A tryptophan on a loop of the target, a DUF3830 family protein from Jiangella, offered its broad aromatic face to a nanobody. The rest of the site mixed small hydrophobic side chains with a histidine, arginines and acidic residues.

Target sequence: MTQKRIRLESGGVAAEALLLEENAPKATAALWEMLAEPIERKLISAKWSGDVGVLHPGEGPLRDVAELENPVTSIYPGAVVMRPRGSEILIGYGVGEYRWAVGVDYTTRLAKIVTNRTEFLSVVARTADQGPSTITVGRV

Starting nanobody: QLQLVESGGGLVQAGGSMRLSCAASGSIINYLYGWHRQAPGKQRELVAAILNGLINYDDSVKGRFTISRDNTKNTVYLQMNSLKVEDTAVYYCARYDSPSEPYPYWGQGTQVTVSS

A model of the two together, with the target as the first chain:
């Protein structure tokens, strides 16, 4: 089975992330479908959850993925996780834990960054100090 | 389009009980629901919140109020016991889609009046 990758680009730096298709089949398939054309979104700091950046995919196929797959509460450097229905996609640039006002909850871990990780994560980290940036997400 | 409809408010004597309901037009699963209240001349404040199995209460209502939900009826409840005059407010149901979104979806509110 050919494993799919997505390209993440922000601040002139690009990385590839491997989709965890066996562990999160519905979330990864819906993300892949959404990326038939590249998307561009705001990337912001989610510092209440730790060293984590977040983007909001908006309307699209991810809205139909209501269930958690490959569930995790911890977010580690290079992890790509998603809330049910794609309300958020989060990228760990350090250690994090997905947090609401009511406490720690689960996300679907659907991808992991496998190329250019150090450089790309330093770009994500800048959102904490320098404010929002732009991220482009597409198929490899 | 999401609709949130609160019901169950009214007049009650201090020490009494009341149950509020928030009926949602769609699934409540994996959304944070909060009950907020706004007393005259005061800012709206979060009273209780529920996200699946996670629950939090404002200190002023702990032990007296219970938030709960019925996923099959898409309804969130606030059971209010041992009511005090200071609990008098308009109570609002709110849905939050993520911790990073700036604004929830609001219901129209239901008045709760606690008389001495």

Every structure and binding outcome described here was computed rather than measured. Numbering runs sequentially along each chain, not by an antibody scheme.

At the start, that tryptophan, target W100, lay against binder L32 in CDR1, L51 in CDR2 and P99 in CDR3. The CDR1 backbone hydrogen-bonded to target R83 and R85, CDR2 covered target V102, and CDR3 reached target H56 and E88. Each trial applied one or more swaps to the baseline, the best binder so far.

## Trial 1: S98G

S98G was predicted to come out about level with the baseline. The CDR3 serine had rested against target E88, while glycine only grazed target R83, E88, Y98 and W100. The serine side chain apparently contributed little, and the starting design remained the baseline.

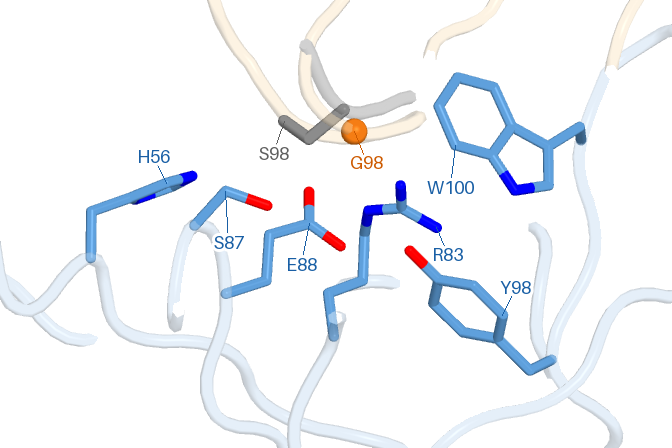
S98G near target R83, E88, Y98 and W100, with the old side chain in gray, the new residue in orange and target residues in blue. Each close-up shows one of several predicted models, with close polar atoms joined by dashes; the discussion ignores those that don't recur across predictions.

## Trial 2: S100K

Predicted binding of the S100K variant was impaired. In CDR3, the serine had touched target W48 and hydrogen-bonded to target H56 and E88. The variant could not be placed reliably and was dropped. Lysine might seem a good partner for a glutamate, but was probably too long for this space.

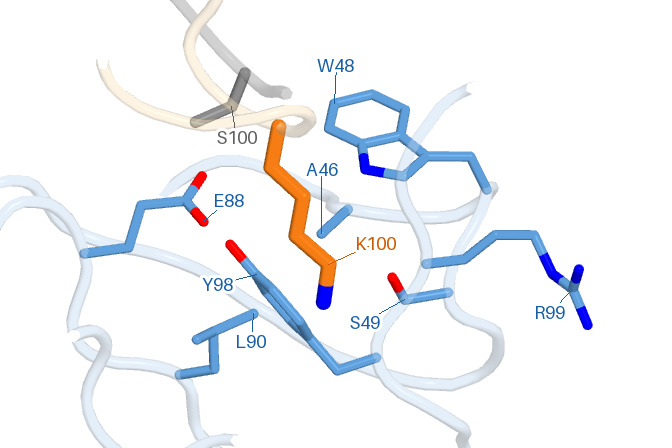
S100K laid onto the earlier pose, near target A46, W48 and E88.

## Trial 3: I29T+L54R+S98G

Adding I29T+L54R+S98G made predicted binding tighter, and this became the baseline. In CDR2, leucine 54 had lain against target V102 and D105. Arginine kept the V102 contact and hydrogen-bonded to the backbone of target V104, plausibly helped by its long stem and polar tip. Binder position 29 lost its backbone bond to target R85, while G98 touched the target only lightly. Nearby, binder D97 and E101 gained backbone bonds to target R83 and E88, respectively. S98G alone had been neutral, and no single swap could be credited.

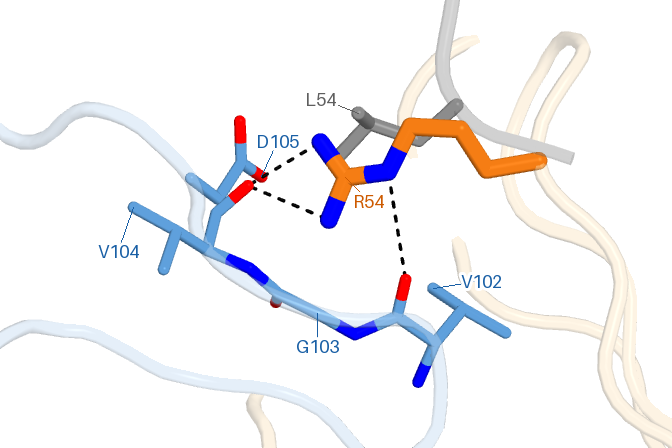
L54R beside target V102, V104 and D105.

## Trial 4: R54M+Y96W+P99L

Relative to the baseline, R54M+Y96W+P99L made the modelled interaction much weaker, leaving no dependable pose, and was rejected. Methionine could not reproduce the arginine's hydrogen bond to target V104. In CDR3, Y96 had only brushed target W100, but P99 had nestled among target W48, E88, Y98, R99 and W100. Extra bulk may have crowded this area, though the effects could not be separated.

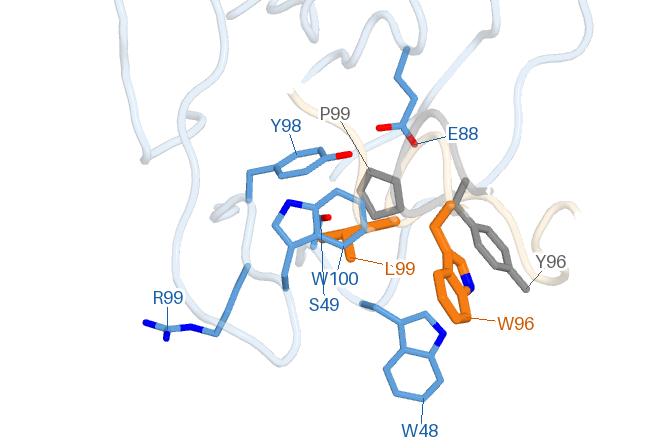
P99L and Y96W near target W48, E88, Y98 and W100.

## Trial 5: S100T

S100T was predicted to fall far behind the baseline. The serine now sat against target V54, hydrogen-bonded to the backbone of target K47 and used its own backbone to bond to target E88. Threonine gave no trustworthy pose and was discarded. Because it keeps the hydroxyl and adds only a methyl group, the result suggested a very tight space.

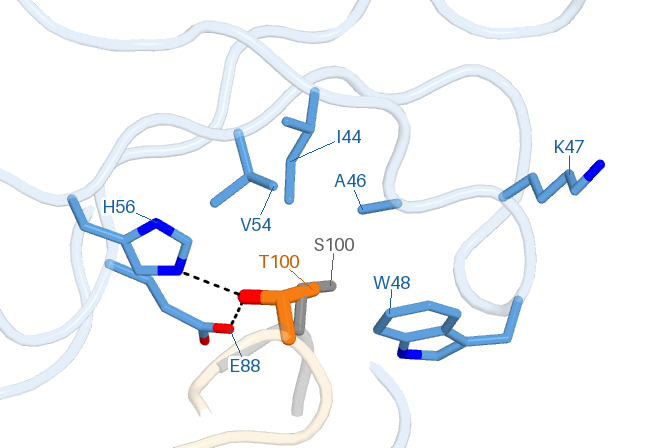
S100T among target K47, V54, H56 and E88.

## Trial 6: Y103E

In computed binding, the Y103E variant was impaired, so the tyrosine stayed. This CDR3 residue had made no consistent target contact, and the variant's placement was uncertain, so contacts did not explain the loss. The ring may have supported the loop's shape.

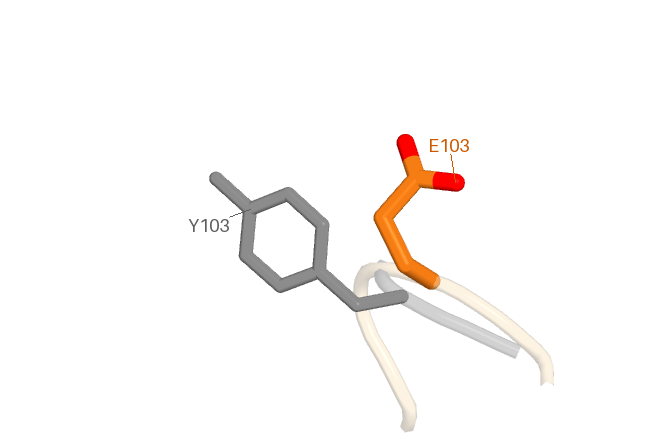
Y103E laid onto the earlier pose, with no target residue close enough to draw.

## Trial 7: P99A

Introducing P99A made predicted binding weaker, and it was not kept. Proline had fitted against target W48, E88, Y98, R99 and W100, whereas alanine yielded no reliable pose. A proline ring both stiffens a loop and stacks well on aromatic side chains, and either property could have mattered.

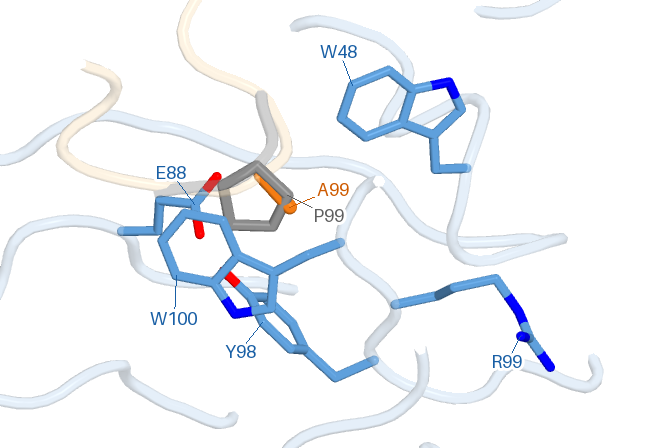
P99A beside target W48, Y98 and W100.

## Trial 8: I28L+N30G+I55T

Compared with the baseline, I28L+N30G+I55T strengthened the modelled interaction, and all three swaps were carried forward. Their own contacts hardly changed: in CDR1, position 28 still had no lasting partner and position 30 kept its backbone bond to target R83, while position 55 in CDR2 still grazed target V102. Binder N56, however, regained a hydrogen bond to the backbone of target A101, so the loops may have settled more comfortably.

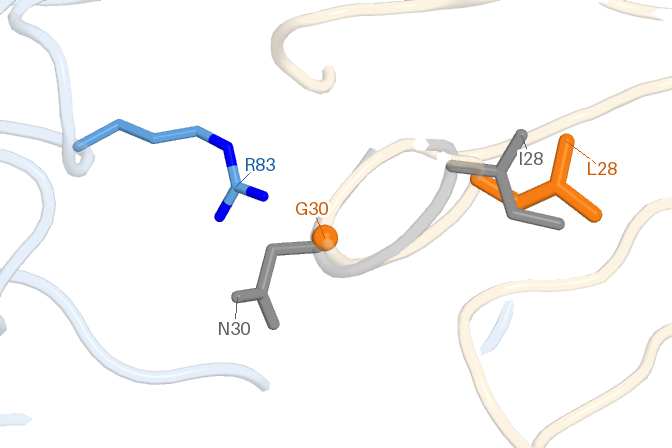
N30G and I28L, shown with target R83.

## Trial 9: L51V+D97Y+G98E

L51V+D97Y+G98E came out far behind the baseline in the prediction and was dropped, with no credible pose. Binder L51 had covered target W100 and V102, and the backbone of binder D97 had bonded to target R83 and S87. Valine may have been too short, or the larger CDR3 residues may have disturbed the loop, particularly with a new negative charge near target E88.

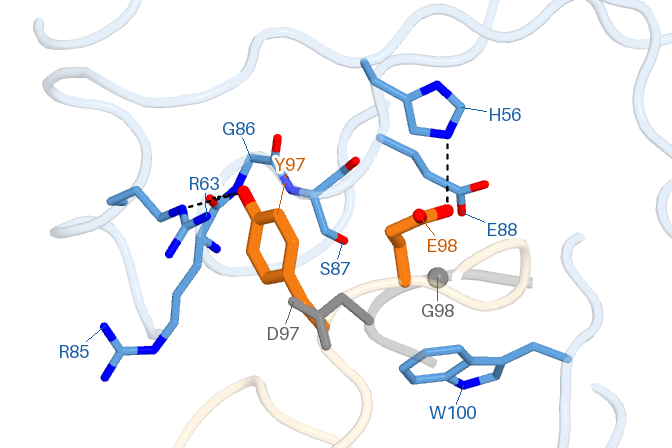
D97Y and G98E near target H56, S87, E88 and W100.

## Trial 10: R54F+D97W+G98Y

Binding-wise, the R54F+D97W+G98Y variant was predicted to be impaired, and it was set aside. The pose shifted, and the new rings all found partners: F54 met target L68 and Y106, W97 met target G58, R63 and S87, and binder Y98 met target H56, S87 and E88. However, the salt bridge that binder R54 had by now formed with target D105 disappeared, and binder L32 and P99 lost some packing. The added aromatic surface apparently did not repay these losses.

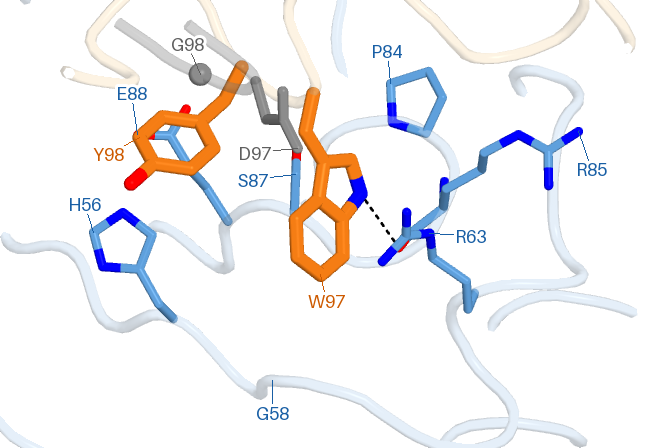
D97W and G98Y near target H56, R63, S87 and E88.

## Trial 11: G30W

Adding G30W made computed binding much weaker, so glycine stayed. Tryptophan kept the backbone bond to target R83 and added packing against target L68 and P84, but binder D97 lost its own backbone bond to R83. Bulk in CDR1 may have strained a fit that accommodated asparagine or glycine.

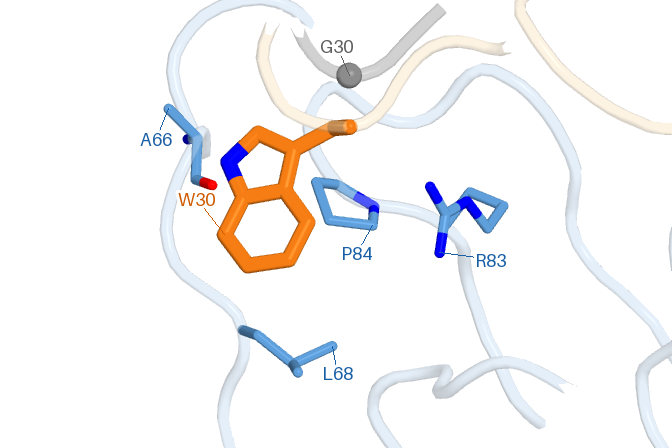
G30W beside target L68, R83 and P84.

## Trial 12: E101D

Relative to the baseline, E101D made the predicted interaction stronger, and it was adopted. Glutamate and aspartate made the same backbone hydrogen bond from CDR3 to target E88, so contacts did not account for the gain. The shorter acid may simply have been easier to accommodate.

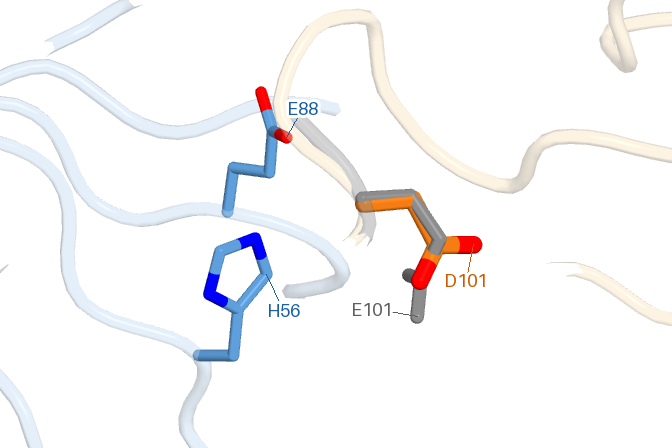
E101D beside target H56 and E88.

## Trial 13: N52D

N52D was predicted to come out ahead and became the baseline. The CDR2 asparagine had lacked a stable partner, whereas aspartate lightly touched target R83 and R85, whose positive charges probably attracted it. The pose shifted as well. The backbone of binder T29 bonded to target R63, and binder Y31 both packed against and hydrogen-bonded to target E59. In exchange, binder G30 lost its bond to target R83, and binder L32 and L51 left target V102.

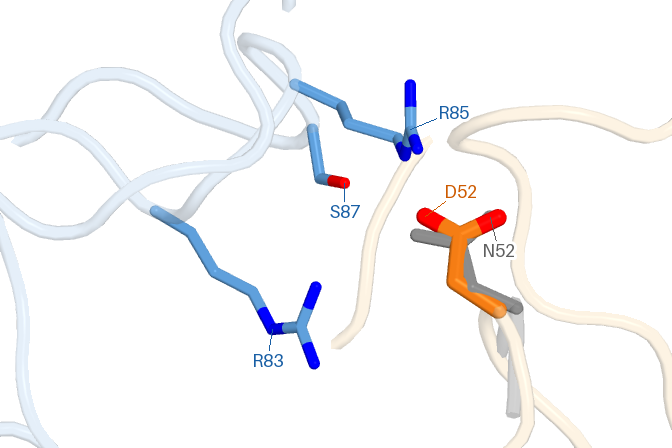
N52D near target R83, R85 and S87, with the old binder laid onto the new pose.

## Trial 14: D101F

Modelled binding of the D101F variant was severely impaired, and aspartate was retained. Phenylalanine lay against target H56, as aspartate had, and restored the backbone bond to target E88. Yet the binder moved, recovering older contacts with target R83 and V102 while losing those with target R63 and E59. A short acid here seemed to suit the newer pose better than a large ring.

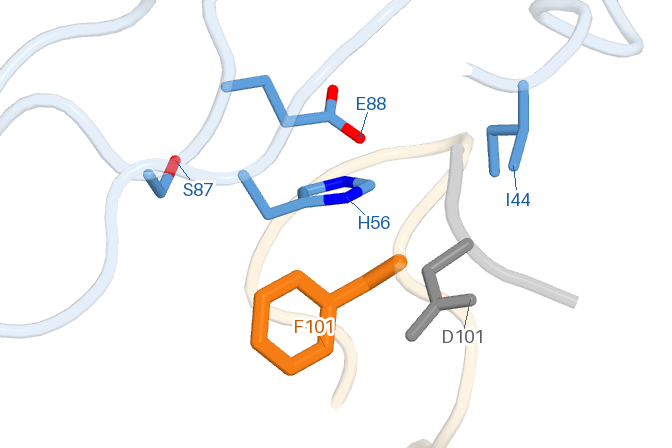
D101F near target I44, H56 and E88.

## Trial 15: R54N+D101L+Y103Q

Introducing R54N+D101L+Y103Q made predicted binding much weaker, and the baseline stood. Binder R54 had leaned on target W100 and paired with target D105, while the shorter, neutral asparagine rested only on target V102. Binder L101 touched target H56 and S87, and Q103 gave up the packing that tyrosine had acquired against target P132. CDR1 also moved from target E59 and R63 toward R85. Any of the swaps could have contributed.

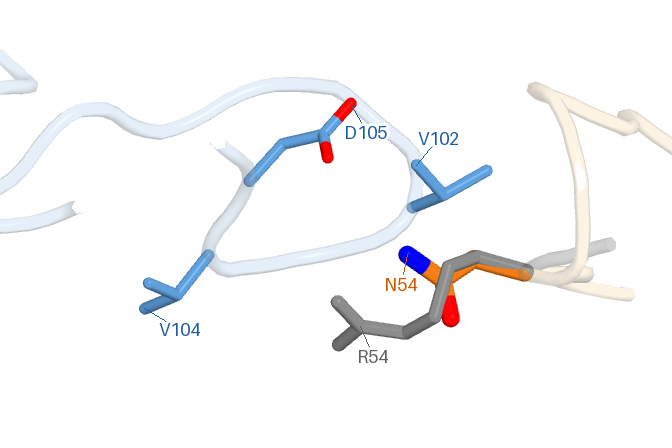
R54N near target V102, V104 and D105, with the old binder laid onto the new pose.

## Trial 16: N56R+D101P+Y103E

Against the baseline, N56R+D101P+Y103E greatly weakened the computed interaction and was rejected. Binder N56 had rested on target A101; arginine bonded to that residue's backbone and touched target V102. Proline traded the aspartate's packing on target H56 for a backbone bond to it and contact with target I44. Binder E103 lost target P132, and the pose shifted, again separating CDR1 from target E59 and R63. These losses probably outweighed the local gains.

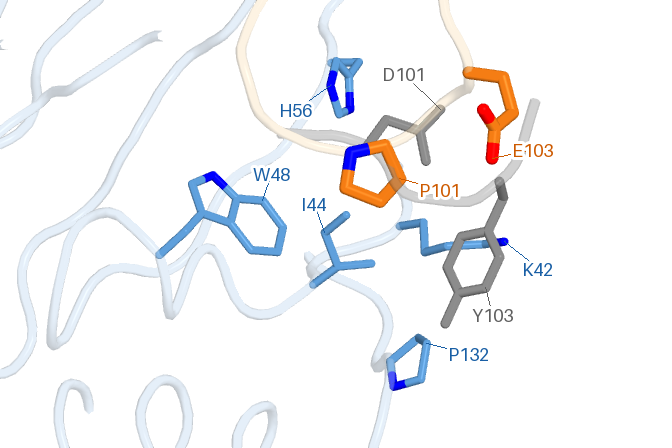
D101P and Y103E near target I44, H56 and P132.

## The resulting design

The best design came from trial 13 and carried I28L+I29T+N30G+N52D+L54R+I55T+S98G+E101D. It was predicted to bind far better than the start, with a confidently modelled interface.

Final nanobody: QLQLVESGGGLVQAGGSMRLSCAASGSLTGYLYGWHRQAPGKQRELVAAILDGRTNYDDSVKGRFTISRDNTKNTVYLQMNSLKVEDTAVYYCARYDGPSDPYPYWGQGTQVTVSS

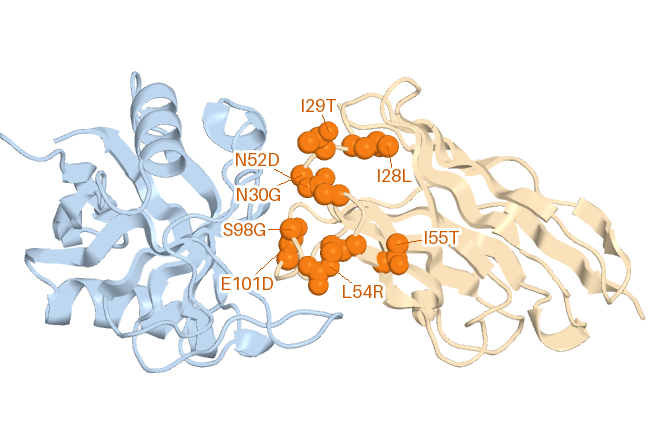
The whole final complex, with the target in pale blue, the binder in pale orange and side chains that differ from the start as orange spheres.

The predictions favored a binder that surrounded target W100 with nonpolar surface from L32, L51, P99 and the stem of R54. In CDR2 they favored complementary charges: aspartate at 52 near target R83 and R85, and arginine at 54 paired with target D105, despite its closeness to the like-charged R83. In CDR1, the backbone at 29 and a tyrosine at 31 held target R63 and E59. CDR3 did best with proline at 99, a small serine at 100 bonded to target E88, a short acid at 101 against target H56, and tyrosine at 103 against target P132.

The predictions disfavored enlarging binder positions 30, 100 and 101, or replacing P99 or Y103. Bulky residues at 97 and 98 also fared poorly, though they were tried only in combinations. Large side chains often found new contacts, but predicted binding still fell when established ones were lost.